How does a small protein grip a site that mixes exposed backbone with oily side chains? The target, a BFN domain-containing protein from Thermoprotei, offers strand edges that can take hydrogen-bond partners, nonpolar surfaces beside them and scattered charges. Our binder has 67 residues with which to answer. Every complex here is a computed model, and every binding outcome is a prediction drawn from those models, with nothing measured.

Target sequence: MLASVLEGEDWNGYVLPIMIGMPEASAIQAALEGYIAERPMTHDLIMSMLGALGVIIEKVTIDALINNVFTATIVLNESGKSIYVDARPSDSIALALRANAPIFVARRLIKNAIPKDAVELD

Starting binder: MRSRKLYLPLPFPDSANPVEEVDENGNPMVLVPAGVASEDMSDEELRELIREMEEQYERLRRRYESQ

Computed backbone of the complex, before any changes:
């Protein structure tokens, strides 16, 4: 991707495209639709484990692009204590949606964003 | 089935009124909605997805600000 965002330019109309596979997309889509399978999906199991431990997902962040890999952090809260867990953006988002937790993107990643009507995939 | 490439189209919000936070190191972060797009979506499908994500964003913003 060669799209560029000029310094100081308005951010609206721009997207950060993060490539994912079908299993990752399915987990996110299930959360968006509220779909609950007969057998718990992996992300549903994770939510159950966190619940059993009294831990909540406070937020997730998409932090950086390092060696062409986007990195993310799941911020957990255990009785007021923040715990930071490195994760893939896809898993972080899948969990955040299930937890109704906010999703944040580092502002510095705007340099990796492209106009929303210019997204093209091979 | 025609979906060969899938992506998260994380839209940066309108700069006029973005919901922002700083991380533990002081780095600015912006609230975003979530969605899944594919390369074989029509222009109409993509526009509808973006509209739905903008609606999601407004619900997220109201919820976040009520905390």
């Amino acid at each position: 991707m060669l799209a560029s965002v000029l310094e100081g330019e308005d951010w609206n109309g721009y997207v950060l495209p993060i490539m994912i596979g079908m299993p990752e997309a399915s987990a996110i889509q299930a959360a968006l639709e509220g779909y609950i399978a007969e057998r718990p999906m992996t992300h549903d199991l994770i939510m159950s484990m966190l619940g059993a431990l009294g831990v909540i997902i406070e937020k997730v962040t998409i932090d950086a692009l390092i060696n062409n890999v986007f990195t993310a952090t799941i911020v957990l809260n255990e009785s007021g204590k923040s715990i930071y867990v490195d994760a893939r953006p896809s898993d972080s988002i899948a969990l955040a949606l299930r937890a109704n937790a906010p999703i944040f993107v580092a502002r510095r990643l705007i340099k990796n964003a492209i106009p929303k009507d210019a997204v093209e995939l091979d | 089935m025609r979906s060969r490439k899938l992506y998260l189209p994380l839209p940066f919000p309108d700069s006029a009124n973005p919901v922002e936070e700083v991380d533990e190191n002081g780095n600015p972060m912006v609230l975003v909605p979530a969605g899944v797009a594919s390369e074989d979506m029509s222009d109409e499908e993509l526009r509808e997805l973006i509209r739905e994500m903008e609606e999601q964003y407004e619900r997220l913003r109201r919820r976040y600000e009520s905390q």

Each round makes a substitution in the running best, which is initially the starting binder.

## Round 1: L31->D

Binder L31, in the third strand, rests against target P102 and F104. What happens with aspartate here?

Result: The variant is predicted to bind far more weakly. No reliable complex emerges, probably because burying a charge against these nonpolar rings is costly.

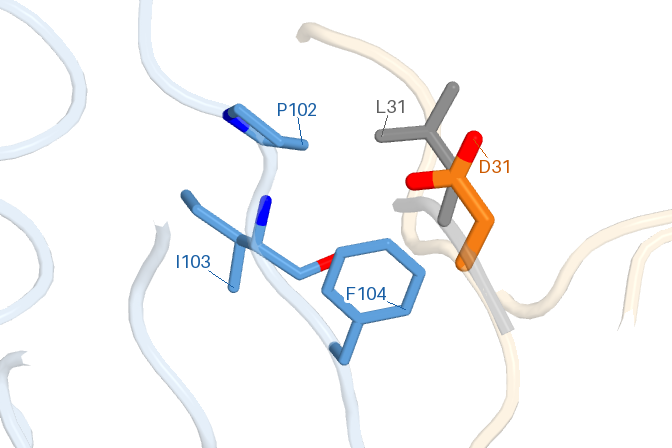
L31->D beside target P102, I103 and F104, with the old side chain gray, the new one orange and target residues blue. Only one of the repeated predictions is pictured each time, with dashes for its possible hydrogen bonds; the discussion ignores those that don't recur across predictions.

## Round 2: V32->L

Binder V32, in a loop, makes a backbone hydrogen bond with target I103 and contacts I103 and V105. How does the slightly larger leucine compare?

Result: Predicted binding is much weaker, and the binder cannot be placed with confidence. Both residues are hydrophobic, so valine's compact shape may be what matters.

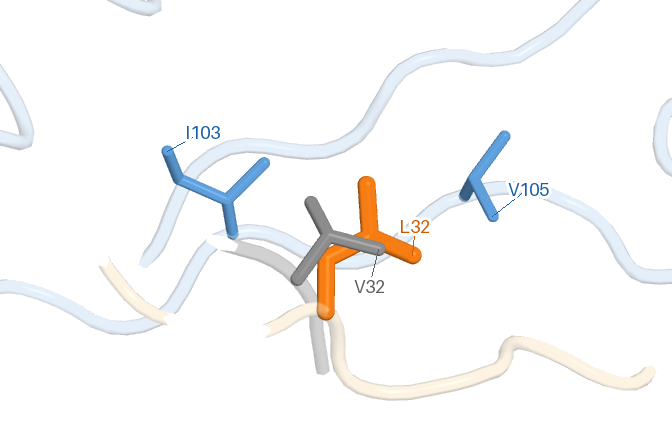
V32->L with target I103 and V105.

## Round 3: L8->R

In the first strand, binder L8 pairs its backbone with target I18 and lies against I18, I20 and I28. What does arginine do there?

Result: This design is predicted to bind more weakly. R8 only grazes the target, the binder shifts, and its L6 loses a backbone bond to target I20. A charged tip probably sits poorly among isoleucines.

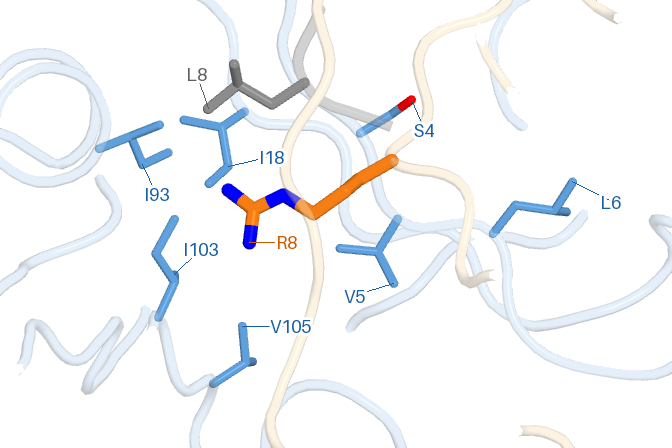
L8->R near target I18, I93, I103 and V105, with the old binder laid onto the new pose.

## Round 4: L31->I

Return to binder L31, against target P102 and F104. Does its isomer, isoleucine, behave differently?

Result: Far weaker binding is predicted, with no dependable pose. Size and hydrophobicity hardly change, which suggests that branching next to the backbone spoils the fit.

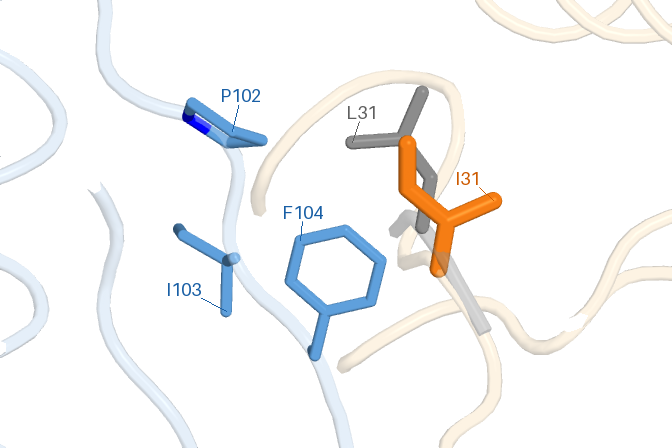
L31->I beside target P102, I103 and F104.

## Round 5: P28->V

Binder P28, in the third strand, touches target R107 and shares a backbone hydrogen bond with it. What follows from trading the ring for valine?

Result: The variant is predicted to bind more tightly and becomes the running best. V28 keeps both interactions. Elsewhere, binder L8 gains target P89, while contacts with target Y84 and L121 and a hydrogen bond to N100 are lost. Valine favors strands and has the backbone NH that proline lacks, so it may steady the pairing.

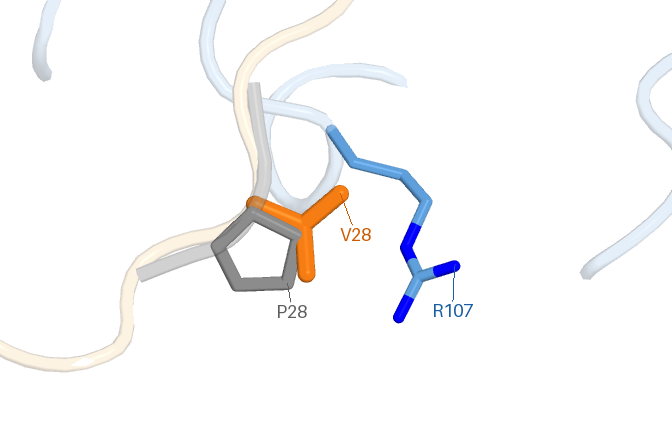
P28->V next to target R107.

## Round 6: G35->L

Binder G35, in the fourth strand, just brushes target L32. What if it carries a leucine side chain?

Result: Binding is predicted to weaken sharply. L35 only skims target L2 and L32, the pose moves, and binder L8 loses target I20 and P89. There may be too little room for leucine in the original arrangement.

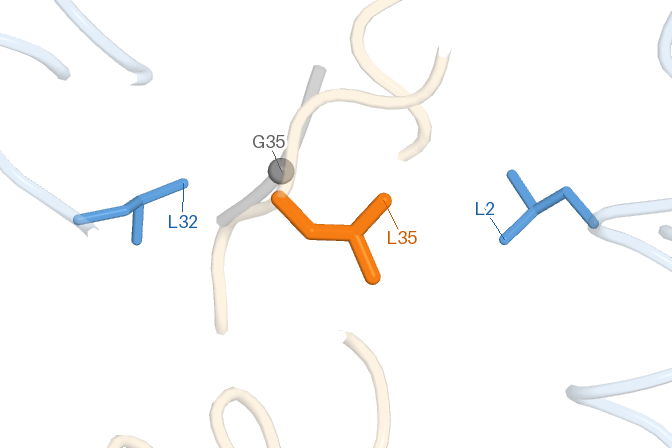
G35->L with target L2 and L32.

## Round 7: L8->F

Binder L8 now contacts target I18, I20, I28 and P89. How does an aromatic ring fare among them?

Result: The design is predicted to bind more weakly. F8 touches target I18 and I93, but its backbone bond moves from I18 to L16, which binder L10 gives up. The bulkier ring seems to push the strand out of register.

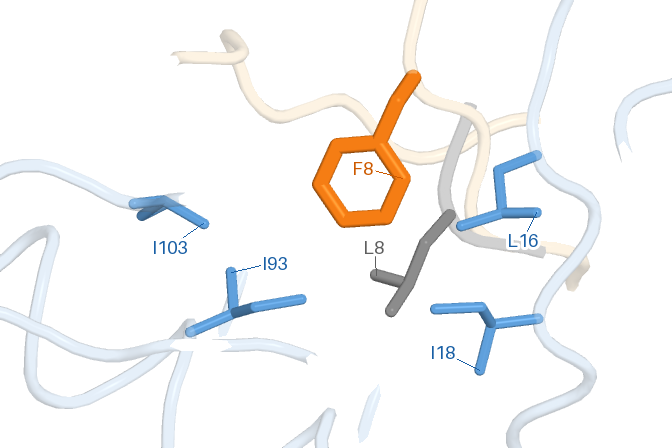
L8->F among target L16, I18, I93 and I103, with the old binder superimposed on the new pose.

## Round 8: M29->R

Binder M29, in the third strand, lies across target T61, F104, V105 and A106. Arginine is also long and flexible, so what should we expect?

Result: The prediction is much weaker binding, without a credible complex. This largely nonpolar patch probably cannot repay the cost of stripping water from a charge.

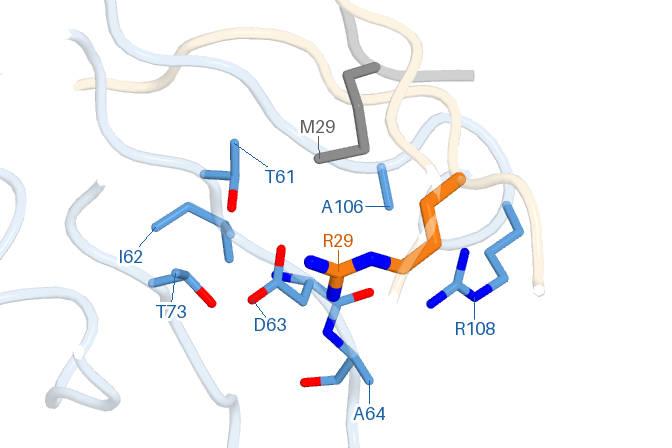
M29->R laid onto the earlier pose, near target T61, D63, A106 and R108.

## Round 9: M29->Q

Glutamine is neutral and close to methionine in size. How does it serve at binder position 29, facing target T61 and F104 through A106?

Result: It too is predicted to bind far more weakly, and its placement is uncertain. Charge alone cannot explain both rounds, so the position probably needs a nonpolar side chain.

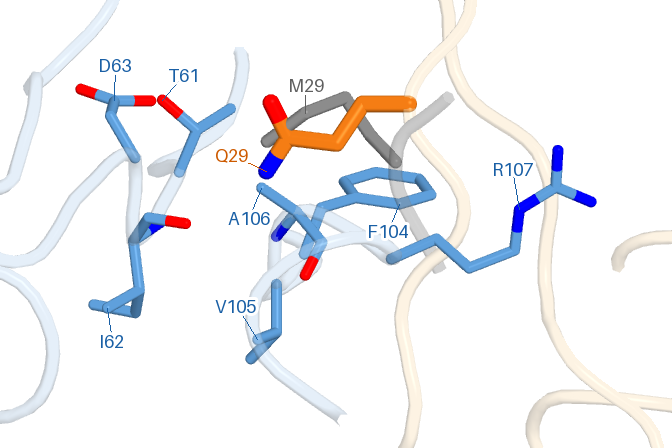
M29->Q laid onto the earlier pose, beside target T61, F104, V105 and A106.

## Round 10: V32->L

Binder V32 still meets target I103 and V105, but the running best now carries V28. Does that alter the response to leucine?

Result: Again, much weaker binding is predicted. This time L32 keeps the local contacts and backbone bond, but the binder shifts and its L6 loses the bond to target I20. Accommodating the longer side chain apparently disturbs the first strand.

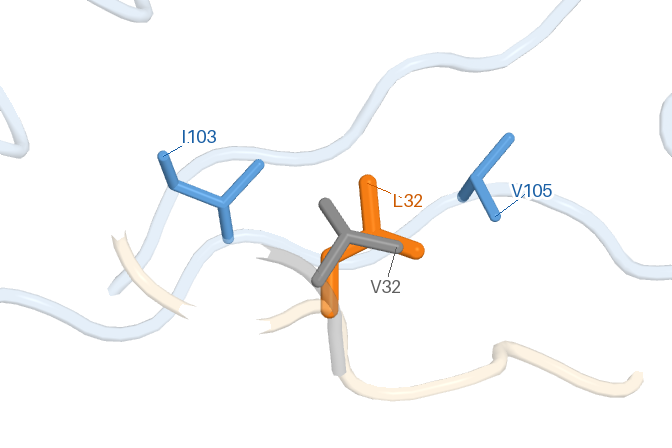
V32->L against target I103 and V105.

## Round 11: N27->Y

Binder N27, in the third strand, hydrogen-bonds to target R108. What does tyrosine, with its ring and hydroxyl, make of this spot?

Result: The variant is predicted to bind far more weakly, and no trustworthy pose is found. Tyrosine may be too long to reproduce asparagine's bond, or too bulky for the space.

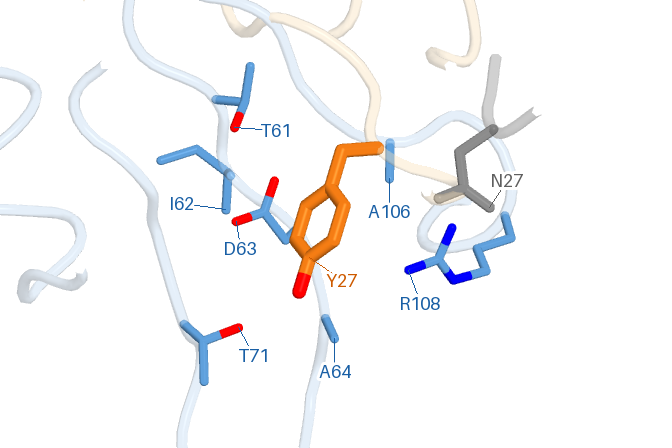
N27->Y laid onto the earlier pose, near target D63, A106 and R108.

## Round 12: P11->L

Binder P11, in the first strand, makes only glancing contact with target Y14 and V15. Does leucine make a difference?

Result: Predicted binding is about the same, so the running best keeps proline. L11 touches the same pair just as lightly, which may explain the indifference.

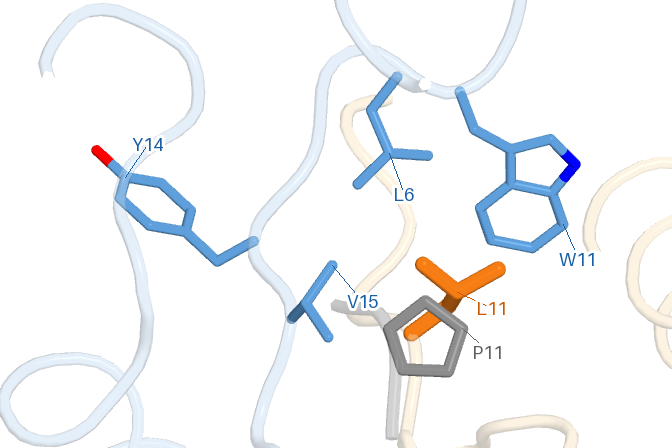
P11->L near target L6, W11, Y14 and V15.

## Round 13: L10->A

Binder L10, in the first strand, pairs with the backbone of target L16 and contacts L16, I18 and V105. What happens when it shrinks to alanine?

Result: Weaker binding is predicted. The strand slides by two residues, so binder A10 bonds to target Y14, binder L6 to target I18, and binder R4 to target I20. Leucine's side chain probably holds the register in place.

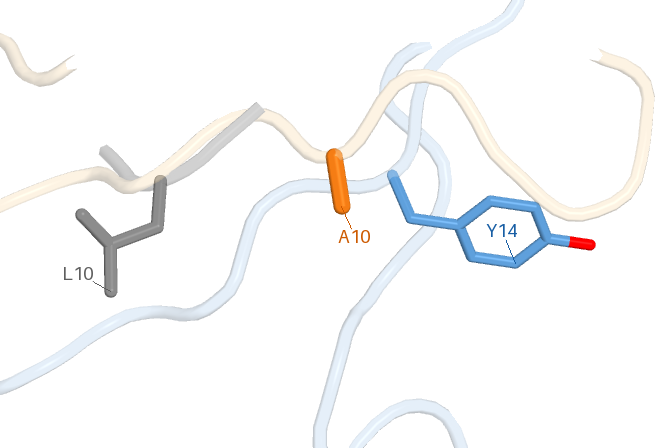
L10->A with target Y14, the old binder laid onto the new pose.

## Round 14: L31->S

What about small, uncharged serine where binder L31 covers target P102 and F104?

Result: This variant is predicted to bind much more weakly, with no convincing pose. Together with aspartate and isoleucine, it suggests that both leucine's hydrophobicity and its shape count.

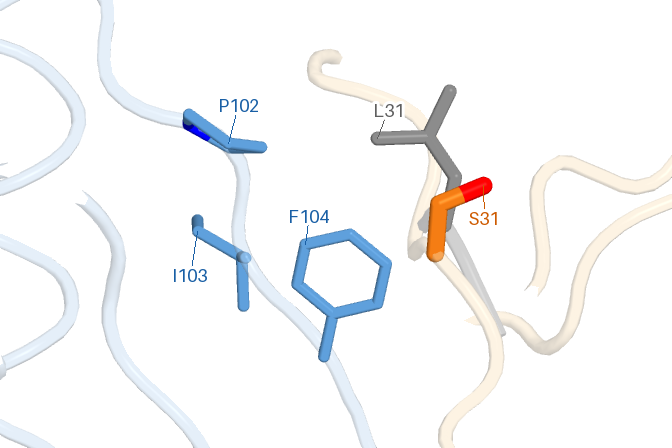
L31->S beside target P102, I103 and F104.

## Round 15: L6->V

Binder L6, in the first strand, bonds to the backbone of target I20 and leans on M22 and A25. How does the shorter valine do?

Result: Predicted binding is essentially unchanged, and leucine stays. V6 retains those interactions and also touches target I20 and G21, so either nonpolar shape seems acceptable.

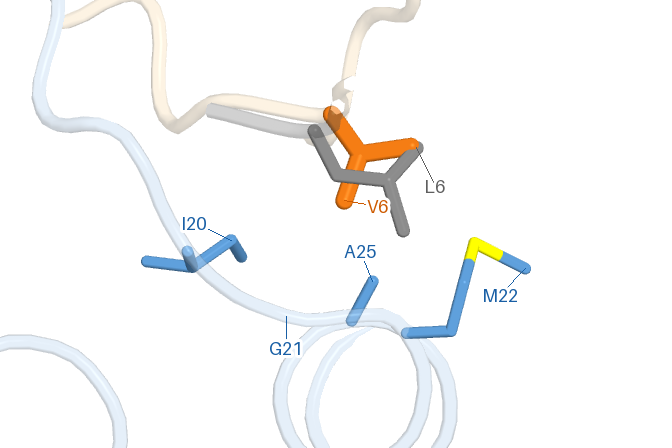
L6->V with target I20, G21, M22 and A25.

## Round 16: A34->K

Binder A34, in the fourth strand, sits against target L97. What comes of extending it to lysine?

Result: The design is predicted to bind far more weakly. K34 keeps target L97, adds A101 and I103, and hydrogen-bonds to N100. Yet the pose shifts, breaking binder L6's bond to target I20 and binder L8's contacts with target I28 and P89. The distant losses likely outweigh the local gains.

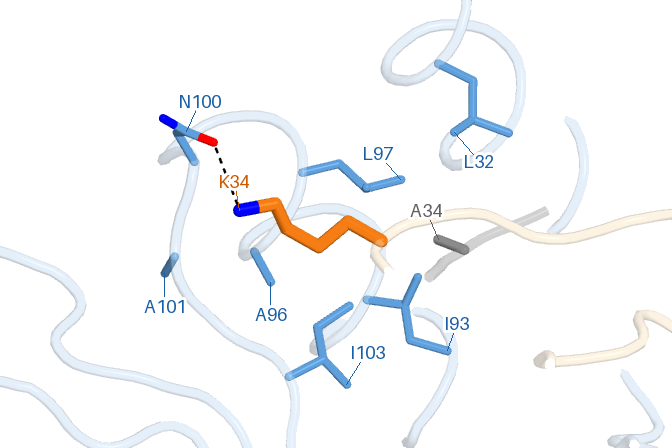
A34->K among target L97, N100, A101 and I103.

## Round 17: P9->F

Binder P9, in the first strand, scarcely reaches target V15 and L16. What changes with phenylalanine?

Result: Tighter binding is predicted, and F9 joins V28 in the running best. The ring settles against target V15, P17 and L121. Binder L8 trades target I28 for I93, while binder L10 and A34 lose target I18 and L97, respectively. Covering more nonpolar surface and freeing the strand of a proline may both help.

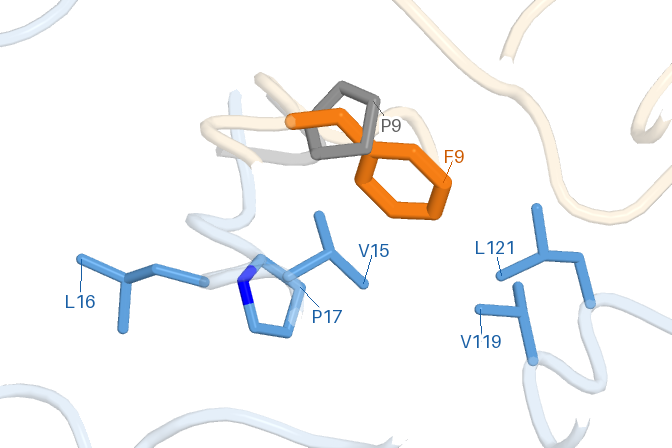
P9->F with target V15, L16, P17, V119 and L121.

## Round 18: P11->L

Binder P11 still only skims target Y14 and V15. With F9 two positions away, what does leucine do?

Result: The variant is predicted to bind more tightly and becomes the running best. L11 itself still hardly meets that pair, so its own contacts do not explain the gain. Elsewhere, binder F12 gains target L109, binder D14 forms a salt bridge with target K116, and binder I50 also reaches that lysine. Since this substitution is neutral in round 12, its benefit appears to depend on F9, perhaps because the strand adjusts once both prolines are gone.

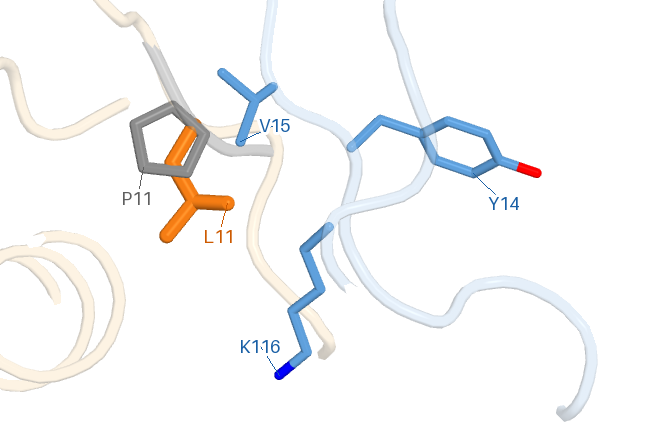
P11->L with target Y14, V15 and K116.

## What does this target want?

The overall best design carries P9->F/P11->L/P28->V. It is predicted to bind far more tightly than the start, with a confidently modelled interface.

Final binder: MRSRKLYLFLLFPDSANPVEEVDENGNVMVLVPAGVASEDMSDEELRELIREMEEQYERLRRRYESQ

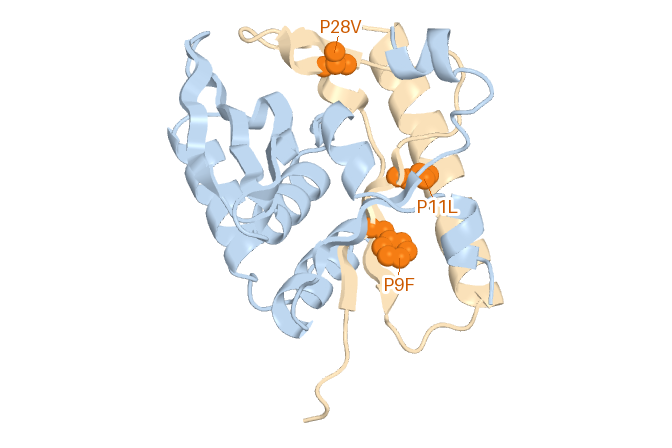
The whole final complex, with the target pale blue, the binder pale orange and side chains that differ from the start as orange spheres.

The predictions favor a binder that pairs its backbone with two stretches of the target. Binder L6, L8, L10 and F12 bond to target I20, I18, L16 and Y14, respectively, while binder V28, V30 and V32 bond to target R107, V105 and I103.

Well-fitted nonpolar side chains appear to hold that pairing in place. On the binder, the predictions favor leucine at 8, 10 and 31, methionine at 29 and valine at 32, while position 6 accepts leucine or valine. They prefer phenylalanine at 9 and valine at 28 to proline, and leucine at 11 once F9 is present. Around this core, the modelled interface has binder N27 bonded to target R108, and acidic binder residues paired with target K59, R107 and K116.

What the predictions disfavor is charge or polarity at the nonpolar anchors, large side chains at binder positions 27, 34 and 35, and changes of size or branching at 8, 10, 31 and 32, even when the replacement is also hydrophobic.